The target was a bacterial protein containing a YgiT-type zinc finger domain. Its binding site spanned two strand segments, neighboring loops and part of a helix.

Target sequence: MTTYADCSFCGGEVTEKRIDYDYRRQAHLVVISNVPAGVCGQCGEKYFRPDILKKMDETYHDIFDRNQKPQRTLTVPTVSL

Starting nanobody (VHH): EVQVVESGGGLVQPGGSLRLSCAASGFSFGDSNYYMAWYRQAPGNQHERVAIILSSGRTNYPDSVKGRFTISRDNAKNTGYLQMNSLKSEDTAVYYCARLLPLLLSDAEVDYWGQGTQVTVSS

Here is the predicted structure of the unmutated complex.
């Protein structure tokens, strides 16, 4: 039995999953793997516990403000439409 | 310092339109983990959410304003908007811009409120 309430956006059922999350901030991107998140099965929106949200913020700052090395990097092409 | 500041309120006749703006500073609406919403509060009432826009760009509205109100944002200007059409006297309220966190469920919490802008719909 899920311990989550229904999705606050669409009312769908929310279940906990481990996801890869594309954390975007100030034109920077870090992909954070193995994130516990509540995921709505109806609309796909993602919700986080406060401690997880805080950890993701700290991970972003470690990489981009404190110049710590990530485990690896990805080459991501960009194109305009 | 994180701030959201509303503008664009005023007096309008029933059936009229108004566009509210919400200027953000200290963060970007384009960042992950921040949603933007508009709330309103008439005297003696609790805040009512009238529009929400997620980081994905998805929007939702309560039935009381659906089809009349449209939330949008311009990430380049770091500004959100509420287009209000077909205004009714019951839309009279102070309108607030809010930043929300995508917390787990009942914790989808407003963490910053604007100071509010008055909208008055009167003949």
């Amino acid at each position: 039995m899920t311990t989550y309430a229904d999705c606050s956006f669409c009312g769908g059922e929310v279940t906990e999953k481990r996801i890869d999350y594309d954390y975007r901030r100030q034109a920077h991107l870090v992909v954070i793997s193995n994130v516990p998140a509540g995921v709505c099965g109806q609309c796909g929106e993602k919700y986080f516990r406060p401690d997880i949200l805080k950890k993701m913020d700290e991970t972003y700052h470690d990489i981009f403000d404190r110049n710590q090395k990530p485990q690896r990097t990805l080459t991501v092409p960009t194109v305009s439409l | 310092e994180v701030q959201v500041v509303e503008s664009g309120g005023g007096l309008v006749q029933p059936g009229g339109s108004l566009r509210l703006s919400c200027a953000a500073s200290g963060f970007s609406f384009g960042d992950s983990n921040y949603y933007m919403a508009w709330y309103r509060q008439a005297p003696g009432n609790q805040h009512e959410r009238v529009a929400i826009i997620l980081s994905s760009g998805r929007t939702n509205y309560p039935d009381s304003v659906k089809g009349r109100f449209t939330i949008s944002r311009d990430n380049a200007k770091n500004t959100g908007y509420l287009q209000m059409n077909s205004l009714k006297s019951e839309d009279t309220a102070v309108y607030y811009c809010a930043r929300l966190l995508p917390l787990l469920l009942s914790d989808a919490e407003v963490d910053y409120w604007g100071q509010g802008t008055q909208v008055t719909v009167s003949s």

All structures and changes in binding described here were computed, not measured. Residues are numbered sequentially along each chain, without an antibody numbering scheme.

At the start, the binder's CDR1 loop lay along target residues Tyr21 to Gln26, CDR2 gathered around target Phe9, and CDR3 paired with the backbone of target Phe48 while touching Tyr4, Pro50 and Leu53. Every mutation was in the binder, and each mutant was compared with its parent, the best design up to that point.

The first mutant had leucine in place of Pro102 and showed a large predicted loss. This CDR3 proline had rested against target Phe48 and shared a backbone hydrogen bond with it. The mutant could not be placed reliably on the target, so its contacts were unknown, but the proline ring may have held the loop in shape for pairing.

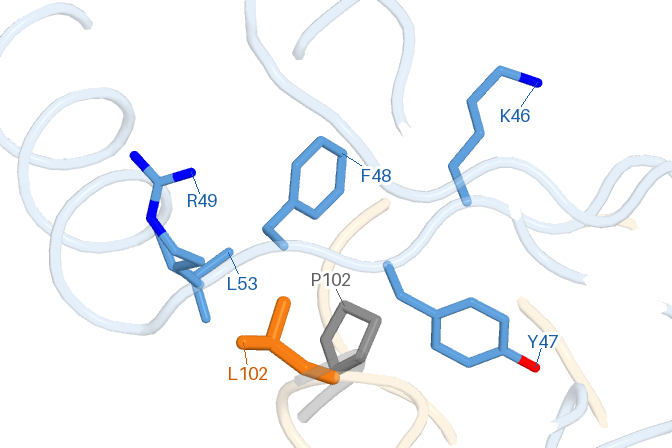
Leucine (orange) in place of Pro102 (gray), laid onto the parent's pose, with target Tyr47, Phe48 and Leu53 (blue). Throughout, dashed lines are the polar contacts of just the one model drawn; a bond that most other predictions lack is treated as absent in the text.

Phenylalanine in place of Leu100, arginine in place of Leu101 and aspartate in place of Leu105 left predicted binding essentially unchanged. Position 100 made no lasting contact before or after. Arg101 still touched target Leu53 and added a salt bridge to Asp57, while Asp105 still touched target Tyr4 and added a hydrogen bond to the Ala5 backbone. The cost of desolvating these CDR3 charges may have offset the new bonds, and the parent was retained.

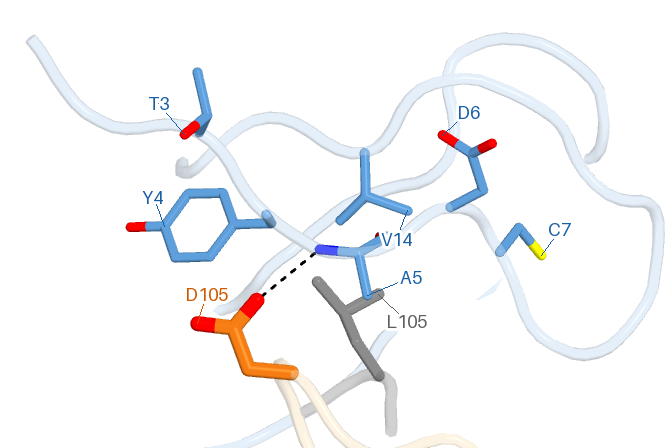
Aspartate in place of Leu105, with target Tyr4, Ala5 and Asp6.

Threonine in place of Ser32 was computed to be neutral and was not kept. This CDR1 residue preserved its hydrogen bonds to the target Arg24 backbone, but traded contacts with Tyr21 and Asp22 for packing against Arg24.

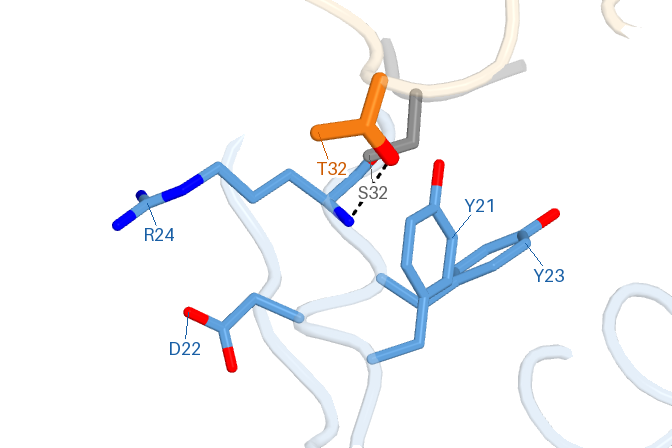
Threonine in place of Ser32, with target Tyr21 through Arg24.

With aspartate in place of Asn60, the modelled interface deteriorated sharply. The CDR2 asparagine had touched target Phe9 and hydrogen-bonded to its backbone. Aspartate is similar in size but charged and lacks the amide donor, which may explain why no dependable pose emerged.

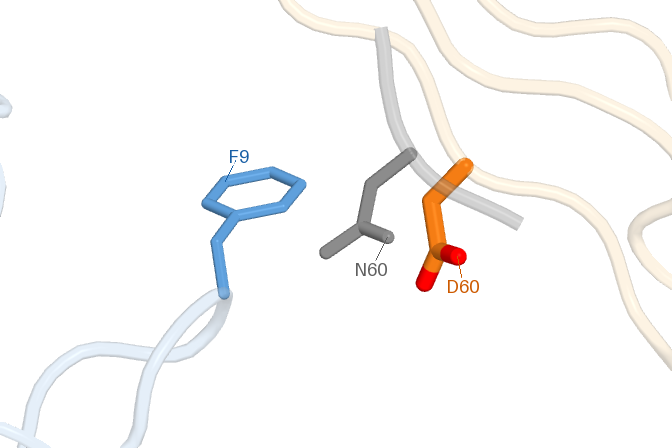
Aspartate in place of Asn60, with target Phe9.

Tyrosine in place of Leu103 gave a predicted loss. Leucine had lain against target Pro50, where a larger, more polar aromatic side chain perhaps fitted less well, although the mutant's position was uncertain.

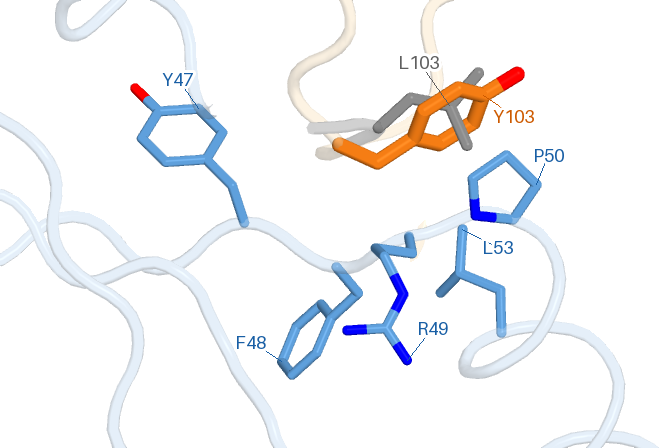
Tyrosine in place of Leu103, with target Pro50 and Leu53.

Leucine in place of Asn33, glycine in place of Leu103 and aspartate in place of Leu105 were together computed to be highly unfavorable. Asn33 had hydrogen-bonded to target Tyr21, and the two leucines had covered target Pro50 and Tyr4. No clear pose remained. Glycine could have both removed packing and loosened CDR3, but its effect was not isolated.

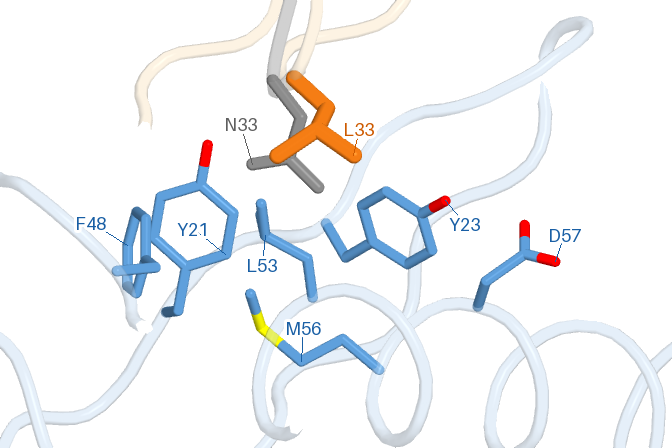
Leucine in place of Asn33, with target Tyr21, Tyr23 and Leu53.

Asparagine in place of Asp31, lysine in place of Ser32 and isoleucine in place of Leu103 produced a large predicted loss. The original CDR1 pair had hydrogen-bonded to the target backbone at Asp22, Arg24 and Gln26. The mutant's contacts were unresolved, but removing an acid and adding a base near target Arg24 and Arg25 plausibly caused repulsion.

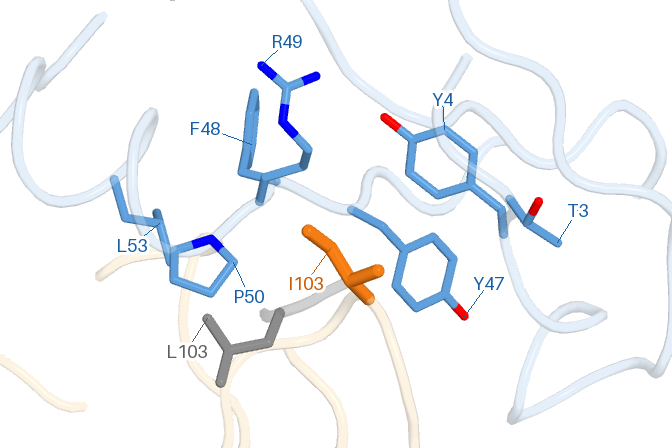
Isoleucine in place of Leu103, with target Phe48, Pro50 and Leu53.

Leucine in place of Asn60 was computed to be strongly unfavorable, with no trustworthy pose. Like aspartate, leucine has no side-chain donor to offer the target Phe9 backbone, suggesting that hydrophobic contact could not substitute for the amide.

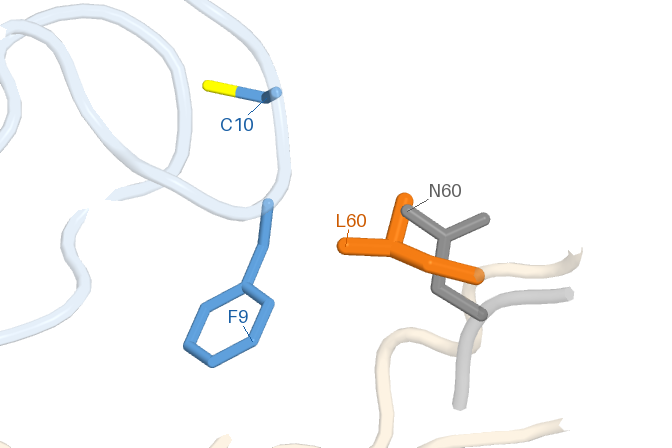
Leucine in place of Asn60, with target Phe9 and Cys10.

With glutamate in place of Tyr34, tryptophan in place of Leu101 and methionine in place of Pro102, the modelled interface deteriorated greatly. The old residues had, respectively, grazed target Arg25, touched Leu53 and paired with Phe48. The new arrangement was uncertain, and losing the proline was only one possible cause.

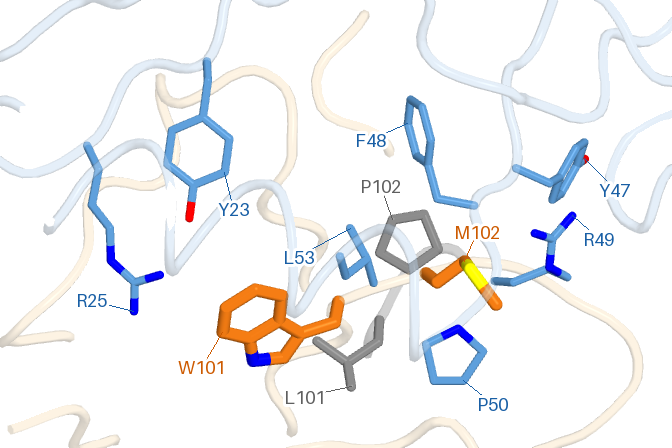
Methionine in place of Pro102 and tryptophan in place of Leu101, with target Tyr23, Phe48 and Leu53.

Leucine in place of Tyr35, aspartate in place of Leu101 and arginine in place of Leu105 brought a steep predicted loss. Leucine could not reproduce the hydrogen bond from Tyr35 to target Glu45, and aspartate put a charge where Leu101 had met target Leu53. Without a reliable pose, the contributions could not be separated.

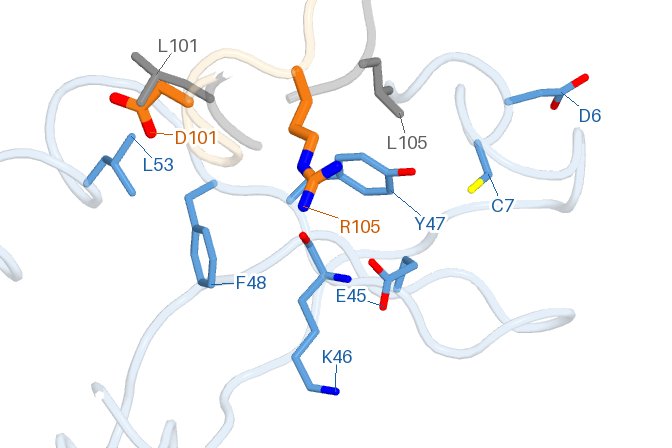
Arginine in place of Leu105 and aspartate in place of Leu101, laid onto the parent's pose, with target Asp6, Tyr47 and Leu53.

Asparagine in place of Ser32, serine in place of Leu54 and glycine in place of Leu103 were computed to be unfavorable. Leu54 in CDR2 had pressed against target Phe9 and Glu45, and Leu103 against target Pro50. Shrinking both probably sacrificed nonpolar packing, though the mutant's placement was unclear.

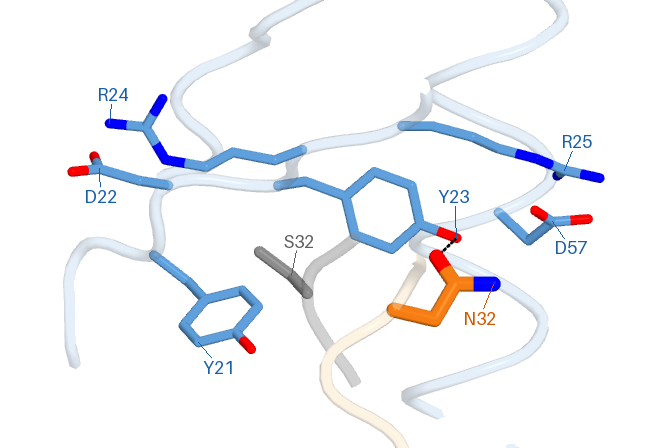
Asparagine in place of Ser32, with target Tyr21 through Arg25.

Lysine in place of Asp31, tyrosine in place of Ser32 and aspartate in place of Asn60 led to a large predicted loss and no settled pose. Asp60 had already been very costly alone. Positive charge beside target Arg25 and bulk against the adjoining strand may also have interfered.

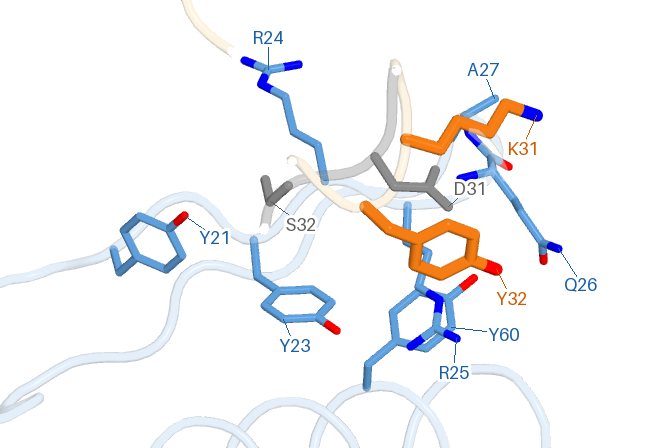
Tyrosine in place of Ser32 and lysine in place of Asp31, laid onto the parent's pose, with target Arg24, Arg25 and Gln26.

With leucine in place of Asp31, the modelled interface deteriorated severely. Aspartate had lain against target Arg25 and hydrogen-bonded to the Gln26 backbone. The new contacts could not be assigned, but a nonpolar side chain presumably suited this basic, polar patch poorly.

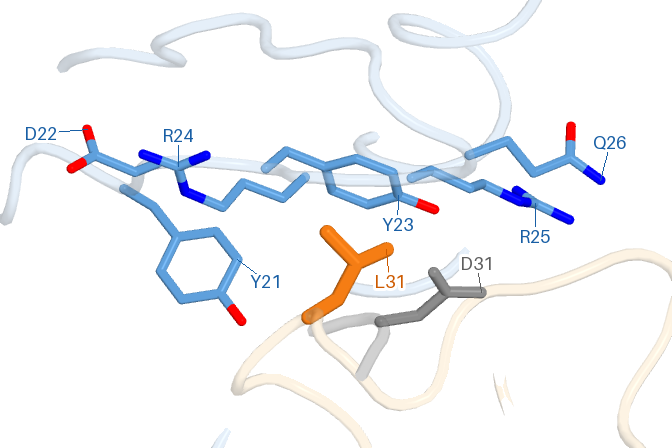
Leucine in place of Asp31, with target Arg24, Arg25 and Gln26.

Threonine in place of Ser32, isoleucine in place of Asn33 and tyrosine in place of Leu104 gave a predicted gain, and this mutant became the parent. Thr32 kept the backbone pairing with target Arg24, while Ile33 exchanged a hydrogen bond to target Tyr21 and contact with Leu53 for packing against Tyr23.

In CDR3, Tyr104 gave up target Tyr47 but reached Thr2 and Pro50, and its backbone now paired with Ala5 as well as Phe48. Binder Leu103 also gained contact with target Leu53. The broad aromatic ring may have seated the loop more fully, but no single mutation could be credited, and Thr32 alone had been neutral.

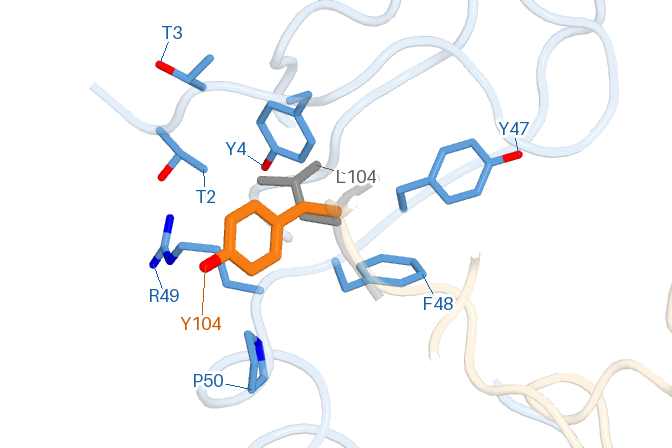
Tyrosine in place of Leu104, with target Thr2, Tyr4, Phe48, Arg49 and Pro50.

Valine in place of Tyr35 was computed to be unfavorable. The short, nonpolar side chain lost the hydrogen bond to target Glu45 and found no steady replacement. Binder Tyr104 also lost its contacts with target Ala5 and Pro50, suggesting that this CDR1 position helped to support CDR3.

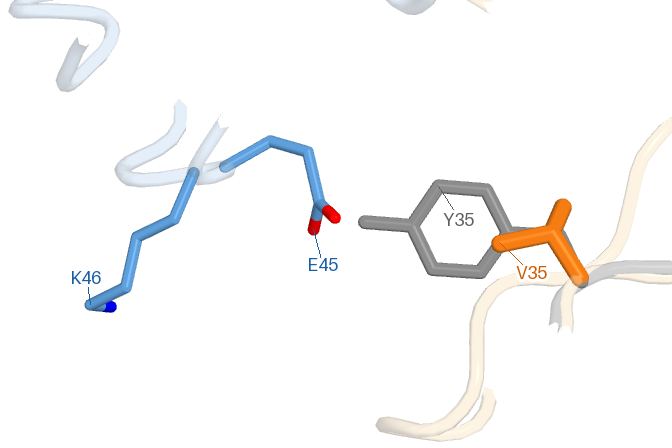
Valine in place of Tyr35, with target Glu45 and Lys46.

Glutamate in place of Pro102 caused a large predicted loss and left the pose undefined. Both nonpolar and charged replacements had now fared badly, consistent with a need for proline's compact, rigid shape beside target Phe48.

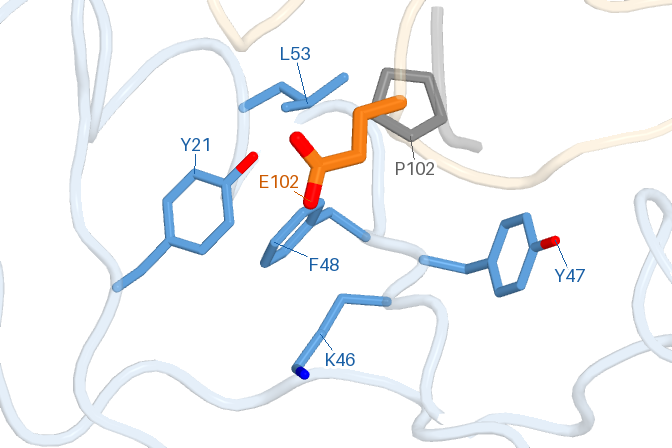
Glutamate in place of Pro102, laid onto the parent's pose, with target Tyr47, Phe48 and Leu53.

With arginine in place of Tyr35, the modelled interface improved, and the mutation was carried forward. The hydrogen bond to target Glu45 became a salt bridge, and arginine also bonded to the Lys46 backbone and lay against Tyr47. Binder Leu101 picked up contact with target Leu53. A long, positive side chain apparently offered the reach that valine lacked and the complementary charge that tyrosine lacked.

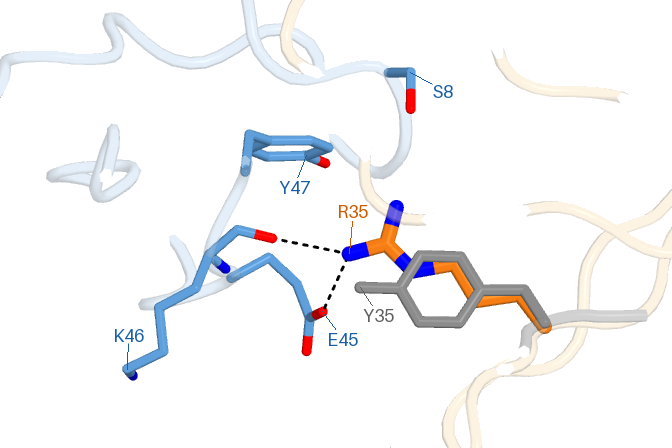
Arginine in place of Tyr35, with target Glu45, Lys46 and Tyr47.

Lysine in place of Leu54, isoleucine in place of Thr59 and glutamate in place of Pro102 were computed to be very unfavorable. Leu54 had helped to cover target Phe9, which Thr59 only brushed. No convincing pose was found, and because Glu102 alone had been so damaging, little could be inferred about the CDR2 mutations.

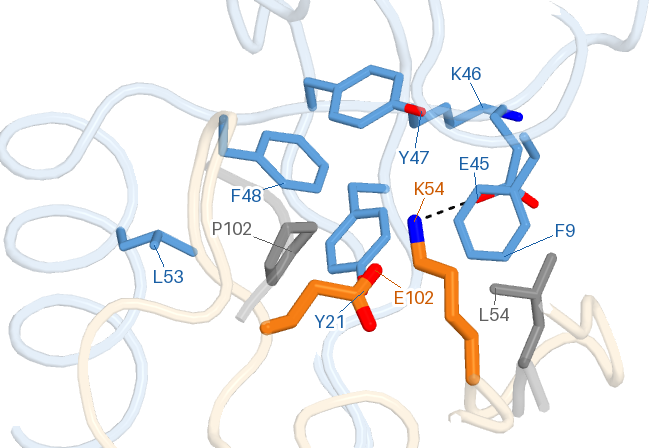
Glutamate in place of Pro102 and lysine in place of Leu54, with target Phe9, Glu45 and Phe48.

Aspartate in place of Leu105 yielded a predicted gain and was kept. In this parent, Leu105 no longer touched the target consistently, and neither did its replacement, so direct contacts did not explain the result. Elsewhere, binder Arg35 exchanged its hydrogen bond to target Lys46 for one to Tyr47, and the binder's framework Arg49 gained one to target Ser8. The effect may have depended on context, since earlier combinations containing Asp105 had brought no benefit.

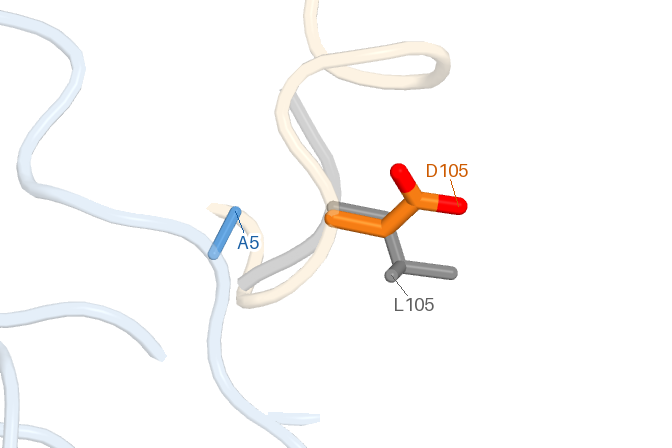
Aspartate in place of Leu105, with target Ala5.

This last mutant was the best design overall, carrying Thr32, Ile33, Arg35, Tyr104 and Asp105. Its interface was modelled with confidence and represented a large predicted gain over the start.

Final sequence: EVQVVESGGGLVQPGGSLRLSCAASGFSFGDTIYRMAWYRQAPGNQHERVAIILSSGRTNYPDSVKGRFTISRDNAKNTGYLQMNSLKSEDTAVYYCARLLPLYDSDAEVDYWGQGTQVTVSS

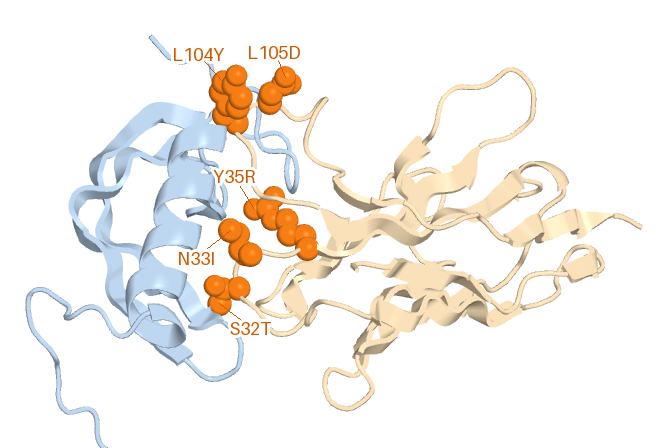
The final complex, with the target pale blue, the binder pale orange and side chains that differ from the start as orange spheres.

For this target, the predictions favored backbone pairing supported by closely matched side chains. In CDR1, that meant aspartate at 31 beside target Arg25, a small hydroxyl residue at 32 against Arg24, and arginine at 35 for Glu45. In CDR2, nonpolar Ile52 and Leu54, together with Arg58 and the amide of Asn60, surrounded target Phe9. In CDR3, they favored proline at 102 against target Phe48, leucine at 103 over Pro50 and Leu53, and aspartate at 105 once that position lay free of the target. Ile33 against target Tyr23 and Tyr104 between target Tyr4 and Pro50 were favored as part of a combination. The changes to avoid, by these predictions, were replacing Pro102 or Asn60, putting an aliphatic residue at 31 or 35, and enlarging Leu103 to tyrosine.